Student: The target is the carbon storage regulator from Gammaproteobacteria, possibly one domain of it, and the binder is a nanobody. Each chain is numbered sequentially from its first residue.
Target: MLIISRKDAESIVIRPSDDVDPQTTLADLFQDGPIEITVFSAGGSRVKMGVQAPSQLSIWRKDAQDDVAA
Starting nanobody: QVQLVESGGGLVQAGGSLRLSCAASGLIFSRYPMGWFRQAPGKEREFVAAIDVDGDTFYADSVKGRFTISRDNSKNTQYLQMNSLKPEDTAVYYCAALRSYTGKGTSGPDYWGQGTQVTVSS

The two are predicted to dock like this:
Amino acid sequence: MLIISRKDAESIVIRPSDDVDPQTTLADLFQDGPIEITVFSAGGSRVKMGVQAPSQLSIWRKDAQDDVAA
Amino acid sequence: QVQLVESGGGLVQAGGSLRLSCAASGLIFSRYPMGWFRQAPGKEREFVAAIDVDGDTFYADSVKGRFTISRDNSKNTQYLQMNSLKPEDTAVYYCAALRSYTGKGTSGPDYWGQGTQVTVSS
Repeated sequence: MLIISRKDAESIVIRPSDDVDPQTTLADLFQDGPIEITVFSAGGSRVKMGVQAPSQLSIWRKDAQDDVAA
Repeated sequence: QVQLVESGGGLVQAGGSLRLSCAASGLIFSRYPMGWFRQAPGKEREFVAAIDVDGDTFYADSVKGRFTISRDNSKNTQYLQMNSLKPEDTAVYYCAALRSYTGKGTSGPDYWGQGTQVTVSS
């Protein structure tokens, strides 16, 4: 379980890991369980979450786009 | 080798209190979010509480206001103060080391302790 927090306009990206076999079926990919996101706290400026995902997927942070910040 | 060793479990009457401890070794403790999970007989293991590397705390709804998680990085130890205990809190309580870094997915905690029994009698 990854503990992660995000602010407005920030994202979590979930994508195939670099070493995943392109012929992997959806059944094989999710055989150990689903992607699960548990919200722990949403009352402040940040949302805090626990993220679980199959090991053949990878979880990354994506910050707000510059045009939103500018 | 990573080891998480729970202590402080036992038998207590309803309305009572217990303090669980989890001593960690074989990891850089200050870099790990830490947590507690519990499993009652015949039920799935469920999340109880977590504390991140910055000291922010999170609780399952069933324990909010009654349980307090804390950590002492100088002792490589986390704690769970359990107040106003109910028979429903009866379970094996597991210490867990969670993940703060991104990359490959994980279906649960990175490391588990062996568990400590908590029994709350009516």
All the structures and binding outcomes we discuss are computed rather than measured, and any of them could be wrong.
The first mutant carries Ser107→Tyr in CDR3. In the template, Ser107 only grazes the target's Asp32, Gln52 and Ala53. How would you rate the substitution for affinity: positive, negative or null?

Tutor: Positive, most likely; the predicted gain is plain, and Tyr107 joins the template. The new side chain lies against the target's Asp32, Gly33, Pro34, Gln52, Ala53 and Pro54, and hydrogen-bonds to the backbone of Gly33 and Pro34. The residue's own backbone also pairs with that of Met1. A large aromatic ring with a polar hydroxyl probably suits this surface better than a small serine does.

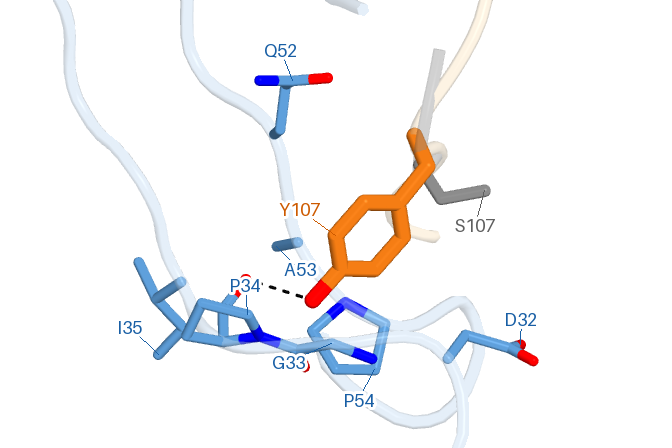
Ser107→Tyr beside the target's Asp32, Gly33, Pro34, Ile35, Gln52, Ala53 and Pro54, with the old side chain in gray, the new one in orange and the target's residues in blue. Here and below, any dashes link polar atoms that lie close in one sampled model; the text follows the consensus of the predictions, so the two can differ.

Student: Now Tyr101→Thr, also in CDR3. The template's Tyr101 makes only slight contact with the target's Leu2. Describe the binding consequence.

Tutor: Improvement, and a large one by prediction, so Thr101 is carried forward. Yet Thr101 touches Leu2 as lightly as the tyrosine did. The gains are at its neighbors: the binder's Arg99 now rests on Leu2, and its Lys104 on the target's Ser17. Perhaps a smaller side chain at 101 leaves the loop freer to settle, but the contacts alone don't account for so large an effect.

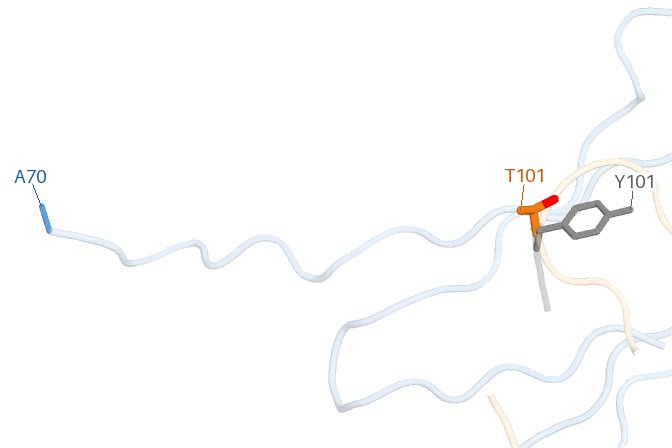
Tyr101→Thr, with the target's Ala70 drawn nearby.

Student: Gly105→Met puts a long side chain in the middle of CDR3. In the template, Gly105 pairs backbone to backbone with the target's Leu57. What's the verdict?

Tutor: Detrimental, with a large predicted loss, so glycine stays. The hydrogen bond to Leu57 survives, and Met105 gains broad contact with the target's Val51, Gln52, Ala53, Leu57, Ser58 and Ile59. Meanwhile, the binder's Thr106 comes away from Met1, and Tyr107 loses its backbone hydrogen bond there. The added bulk may be disturbing the neighboring residues, which would make the extra contact a poor bargain.

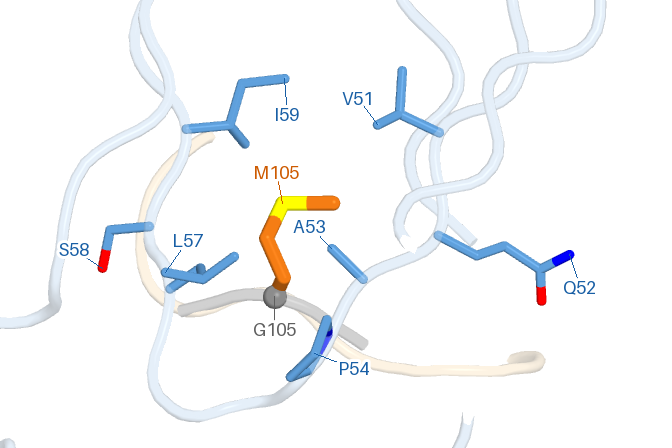
Gly105→Met near the target's Val51, Gln52, Ala53, Pro54, Leu57, Ser58 and Ile59.

Student: Gly108→Ala is a much smaller change. Gly108, toward the end of CDR3, shares a backbone-to-backbone hydrogen bond with the target's Met1. Does this mutant bind more tightly than the template does?

Tutor: No, far less tightly, according to the prediction, and Gly108 is kept. The model can't place this mutant reliably on the target, so there are no new contacts to read. Even one added methyl group may be too much where the backbone sits this close to Met1.

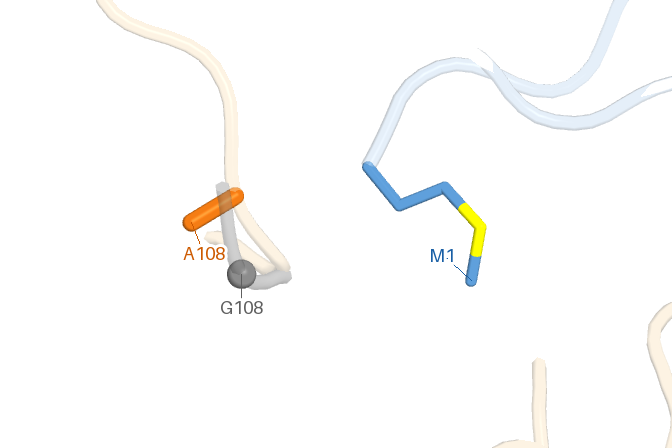
Gly108→Ala laid onto the earlier design's pose, with the target's Met1.

Student: At the start of CDR3, Leu98→Phe swaps one hydrophobic side chain for a larger, aromatic one. Leu98 rests on the target's Ile3. Does the substitution confer improved recognition?

Tutor: No, recognition is predicted to worsen, plainly though not drastically, and Leu98 remains. Phe98 reaches both Met1 and Ile3, and Arg99 gains a backbone hydrogen bond with Met1. Against that, the binder's Phe37 and Phe47 lose their contact with Met1, and Ala50 loses Ile3. The larger ring probably crowds out neighbors that were sharing the same hydrophobic patch.

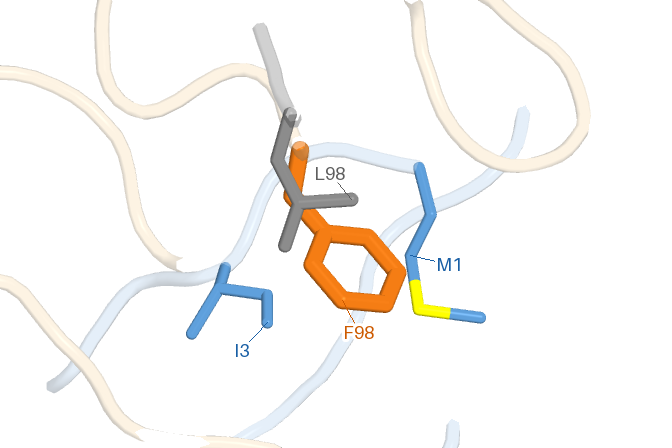
Leu98→Phe beside the target's Met1 and Ile3.

Student: The next mutant combines Asp52→His/Tyr59→Pro/Leu98→Gly. In the template, Asp52 and Tyr59, both in CDR2, lightly touch the target's Ile3 and Phe40 respectively, while Leu98 rests on Ile3. Positive, negative or null for affinity?

Tutor: Negative, most likely, and by a wide margin, so all three substitutions are dropped. No reliable placement on the target comes out of the model. Losing the leucine side chain would remove hydrophobic contact with Ile3, but with three changes made together, the blame can't be assigned to any one of them.

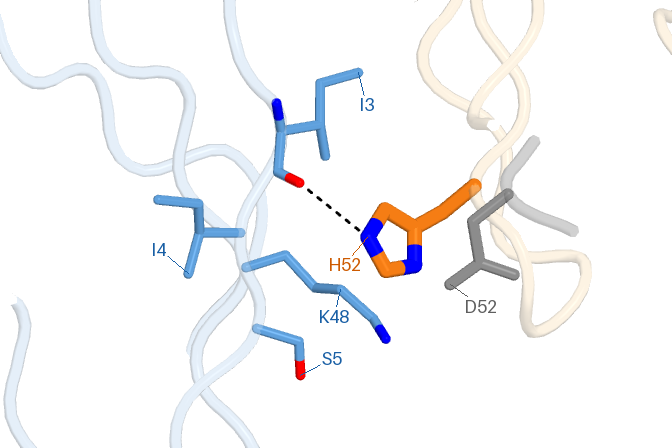
Asp52→His from the triple mutant, with the target's Ile3, Ile4, Ser5 and Lys48.

Student: Another triple, this time in consecutive CDR3 positions: Gly105→Asp/Thr106→Ser/Tyr107→Lys. Gly105 pairs with the backbone of Leu57. Thr106 touches Met1 and pairs with the backbone of Ala53. Tyr107 covers the target's surface from Asp32 to Pro34 and from Gln52 to Pro54. What is the consequence?

Tutor: Decline, and a severe one in the predictions; the template is unchanged. Again the mutant has no dependable pose. Lysine lacks the aromatic ring that Tyr107 lays on this surface, which may contribute, but the three effects can't be separated here.

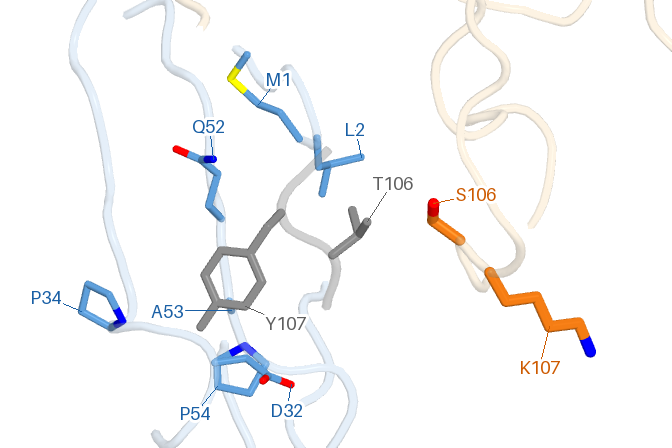
Thr106→Ser and Tyr107→Lys laid onto the earlier design's pose, with the target's Met1, Leu2, Asp32, Pro34, Gln52, Ala53 and Pro54.

Student: Pro33→Asn/Thr102→Gly/Asp110→Glu spans CDR1 and CDR3. Pro33 rests on the target's Ile3, Thr102 lies against Trp60 and Arg61, and Asp110 has no steady contact. Your verdict?

Tutor: Beneficial, by a plain predicted margin, so all three enter the template together. Asn33 still rests on Ile3, Gly102 only skims Ile59, Trp60 and Arg61, and Glu110 keeps the negative charge without touching the target. Nearby, the backbone of Ser100 gains a hydrogen bond to Arg61, while Arg99 loses its firm contact with Leu2. Glycine's flexibility may help the loop adjust, but none of the three can claim the credit alone.

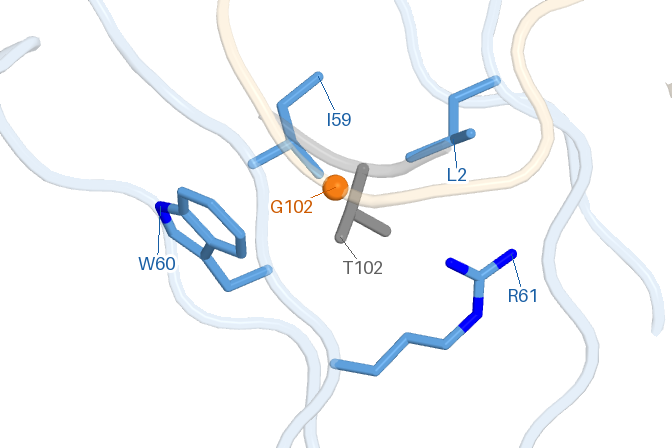
Thr102→Gly from the triple mutant, near the target's Leu2, Ile59, Trp60 and Arg61.

Student: Starting from that updated template, take Asn33→Gln/Tyr59→Gly/Arg99→Pro. Asn33 rests on Ile3, while Tyr59 and Arg99 just brush the target's Phe40 and Leu2. Does this mutant bind more tightly?

Tutor: No, it is predicted to bind far less tightly, and the template stands. Gln33 keeps its contact with Ile3 and even adds a side-chain hydrogen bond to that residue's backbone. Gly59 and Pro99 make only slight contacts. Elsewhere, the side chain of the binder's Lys64 loses its hydrogen bond to the backbone of Phe40. Proline's rigidity could be straining CDR3, though the combination doesn't isolate that.

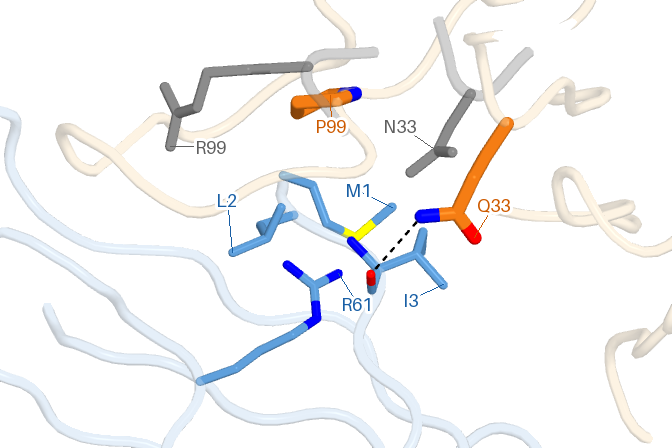
Asn33→Gln and Arg99→Pro near the target's Met1, Leu2, Ile3 and Arg61.

Student: Ile28→Thr is in CDR1, at a residue with no steady contact with the target. Does it improve recognition?

Tutor: No; recognition is predicted to be essentially unaffected, and the template keeps Ile28. Thr28 doesn't make steady contact either. A change from hydrophobic to polar probably matters little this far from the interface.

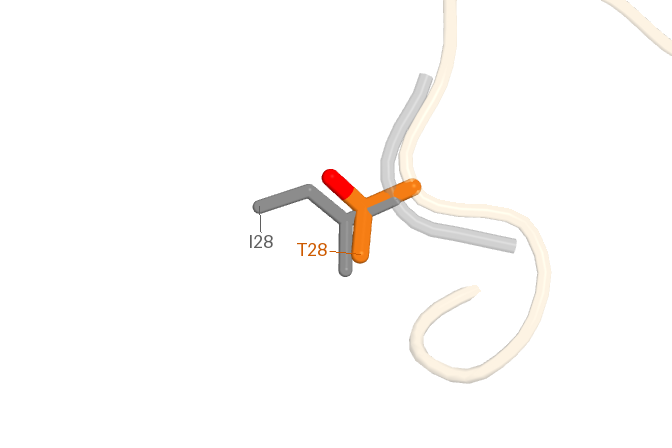
Ile28→Thr, with no target residue close enough to be drawn.

Student: Tyr107→Gly strips the side chain from a position already changed once. Tyr107 covers Asp32, Gly33, Pro34, Gln52, Ala53 and Pro54, its side chain hydrogen-bonds to the backbone of Gly33 and Pro34, and its own backbone bonds to Gln52. Positive, negative or null?

Tutor: Negative, most likely, with a large predicted loss, so Tyr107 stays. Gly107 merely brushes Met1 and Ala53, and the neighboring Thr106 loses its contact with Met1. With no side chain, glycine can supply neither the aromatic surface nor the side-chain hydrogen bonds, which is the likely reason.

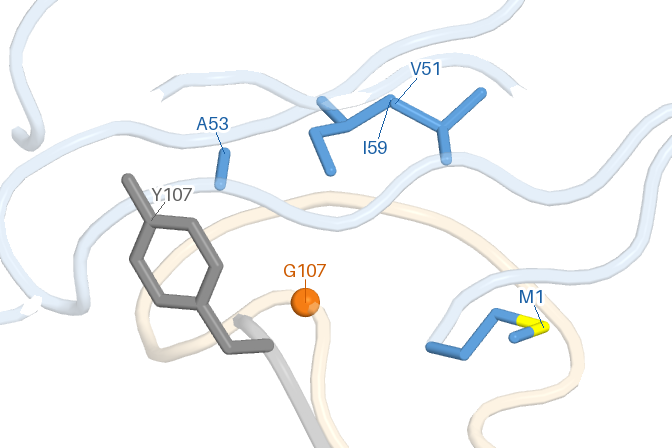
Tyr107→Gly, with the old binder laid onto the new pose, near the target's Met1, Val51, Ala53 and Ile59.

Student: Gly103→Gln is also in CDR3. Gly103 pairs backbone to backbone with the target's Ile59. A verdict on the consequence?

Tutor: Decline, plain rather than drastic in the predictions, and Gly103 is retained. The hydrogen bond to Ile59 is still there, and the binder's Lys104 even gains contact with Ser55. The listed contacts don't explain the loss; the cost of fitting a larger side chain here is one possibility.

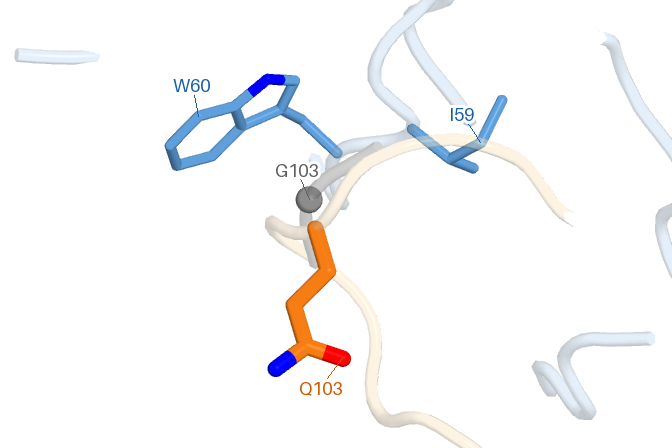
Gly103→Gln beside the target's Ile59 and Trp60.

Student: Consider Ile51→Thr/Arg99→Gln/Gly108→Ala. Ile51, in CDR2, and Arg99 lightly touch Ile3 and Leu2, while Gly108 holds its backbone hydrogen bond with Met1. What's the verdict?

Tutor: Detrimental, with a large predicted drop, and none of the three is kept. Thr51 and Gln99 touch the same residues as lightly as before. Ala108 only skims Met1, its hydrogen bond gone, and Ser100 loses its backbone bond to Arg61. Gly108→Ala was also strongly unfavorable alone, on an earlier template, so it may well contribute here, but the other two can't be cleared.

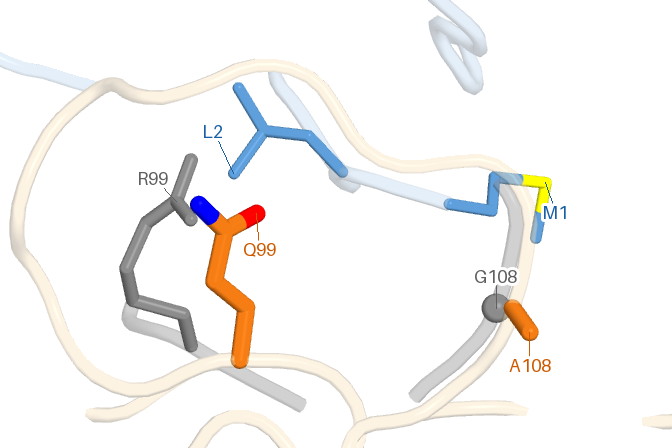
Arg99→Gln and Gly108→Ala near the target's Met1 and Leu2.

Student: Thr101→Gly returns to a position where threonine replaced tyrosine. Thr101 makes slight contact with Leu2 and Arg61. Does the mutant bind more tightly than the template?

Tutor: No, just about as tightly, by prediction, so Thr101 stays. Gly101 touches the same two residues just as lightly. Since the threonine side chain was contributing little contact, removing it probably costs little.

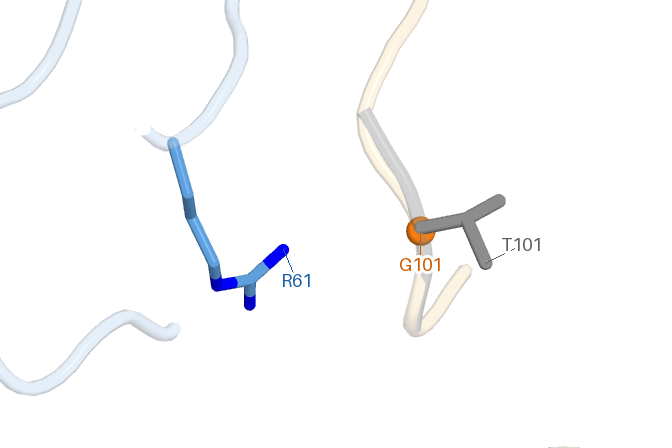
Thr101→Gly near the target's Arg61.

Student: Next door, Ser100→Gln enlarges a residue whose backbone hydrogen-bonds to the target's Arg61. Is recognition improved?

Tutor: No, recognition is expected to worsen, by a plain margin, and Ser100 is kept. Gln100 has no steady contact with the target, so the bond to Arg61 is lost. Lys104 also leaves Ser17, although Thr106 gains contact with Leu2. The longer side chain may be unsettling this stretch of the loop.

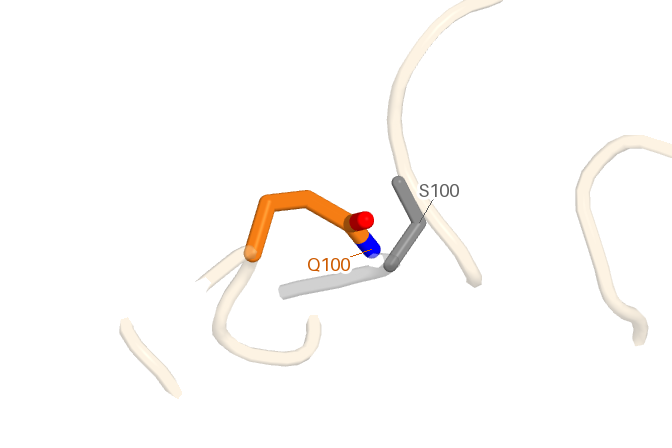
Ser100→Gln, with the old binder laid onto the new pose and no target residue close enough to be drawn.

Student: Leu98→Trp tests a still larger aromatic at 98. In the current template, Leu98 lightly touches Met1 and Ile3. How do you rate it for affinity?

Tutor: Negative, most likely, and strongly so; leucine stays. Trp98 rests on Ile3, and its side chain hydrogen-bonds to the backbone of Met1. But the whole pose shifts: Asn33 and Ala50 lose Ile3, and Phe47 loses Met1. As with phenylalanine, the likely problem is size, with the new ring displacing its neighbors.

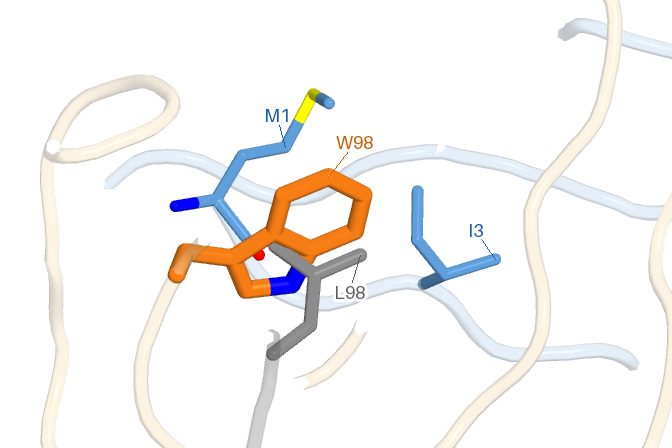
Leu98→Trp beside the target's Met1 and Ile3.

Student: Arg99→Ser removes a long, positively charged side chain that only brushes Leu2. Describe the consequence.

Tutor: Decline, predicted to be plain but not extreme, so Arg99 remains. Ser99 brushes Leu2 in the same way. Around it, Ser100 loses its backbone bond to Arg61, and Lys104 swaps Ser17 for Ser55, while Thr106 gains Leu2. Arg99's direct contact is too slight to explain the loss, so its role may be indirect.

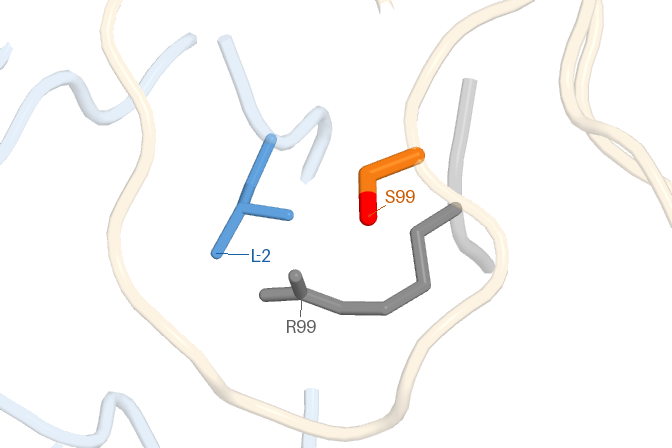
Arg99→Ser near the target's Leu2.

Student: Ile51→Phe/Gly103→Leu/Gly108→Tyr adds bulk at three places. Ile51 grazes Ile3, and the two glycines pair with the backbones of Ile59 and Met1. Verdict?

Tutor: Detrimental, by a large predicted margin, and the template is untouched. The model finds no trustworthy pose. Large side chains at two glycines that lie against the target's backbone are a plausible cause, but the substitutions can't be judged separately.

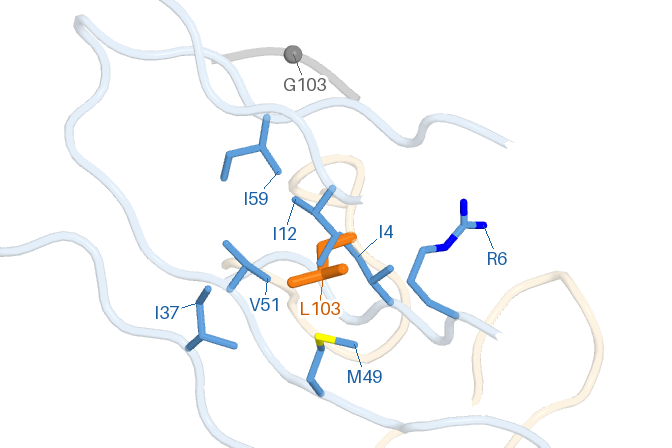
Gly103→Leu laid onto the earlier design's pose, with the target's Ile4, Arg6, Ile12, Ile37, Met49, Val51 and Ile59.

Student: Leu98→Asp puts a negative charge where leucine lightly touches Met1 and Ile3. Does it bind more tightly?

Tutor: No, far less tightly, as modelled, and Leu98 is kept. Asp98 touches Met1, and its side chain hydrogen-bonds to that residue's backbone. Asn33 gains a similar bond to Ile3, and Asp56 forms a salt bridge with Arg46. However, Phe47 and Thr106 both lose Met1, and Lys64 loses Phe40. A charged group is probably a poor match for this hydrophobic patch.

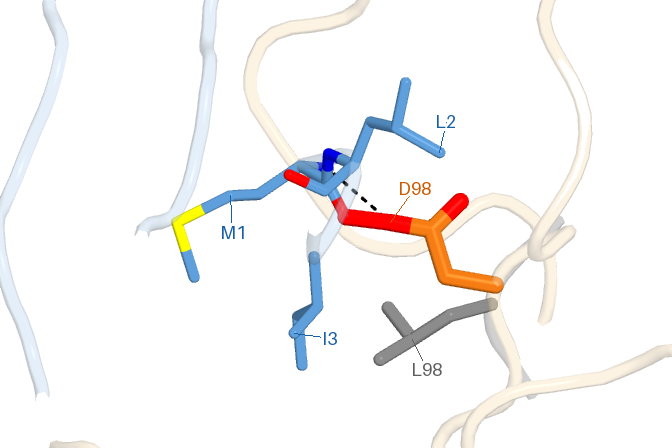
Leu98→Asp near the target's Met1, Leu2 and Ile3.

Student: Which design is the overall best, then?

Tutor: The template as it now stands, with Ser107→Tyr, Tyr101→Thr and the trio Pro33→Asn/Thr102→Gly/Asp110→Glu. It is predicted to bind far better than the starting nanobody, and its modelled interface is a confident one.
Final nanobody: QVQLVESGGGLVQAGGSLRLSCAASGLIFSRYNMGWFRQAPGKEREFVAAIDVDGDTFYADSVKGRFTISRDNSKNTQYLQMNSLKPEDTAVYYCAALRSTGGKGTYGPEYWGQGTQVTVSS

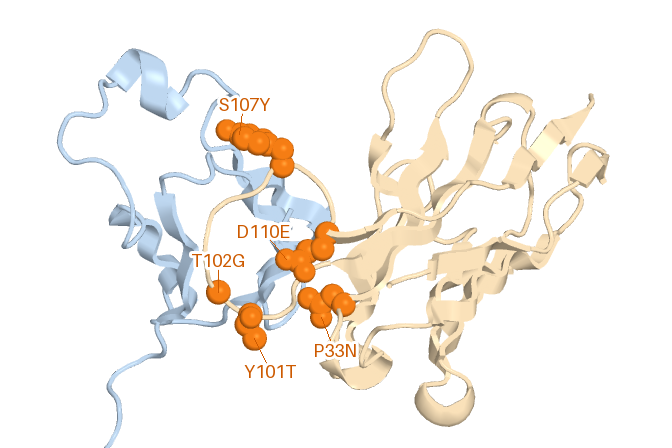
The whole final complex, with the target in pale blue, the binder in pale orange and the side chains that differ from the start as orange spheres.

Student: So what does this target want from a binder?

Tutor: The predictions favor a CDR3 that runs its backbone along the target. Gly103, Gly105, Thr106 and Gly108 pair with Ile59, Leu57, Ala53 and Met1. Keep the three glycines: every larger residue tried there, alone or in combination, came with a loss. Position 107 wants an aromatic with a polar tip. Tyrosine beat serine and glycine, and lysine failed only as part of a triple.

Around Met1 and Ile3, the binder needs hydrophobic side chains of moderate size. Leucine at 98 outperformed phenylalanine, tryptophan and aspartate, so avoid both bulk and charge there. Phe47, Ala50 and Phe58 help cover the same area. At 101, stay small: threonine and glycine look equivalent, and both templates carrying threonine kept it over tyrosine's poorer prediction. Keep Ser100 and Arg99, even though the contacts explain arginine's value poorly.

Two charge pairs, Asp56 with Lys48 and Lys104 with Asp19, are sensible to preserve, although neither was tested directly. Asn33, Gly102 and Glu110 are favored only as a set. Position 28 seems free to vary, at least between isoleucine and threonine.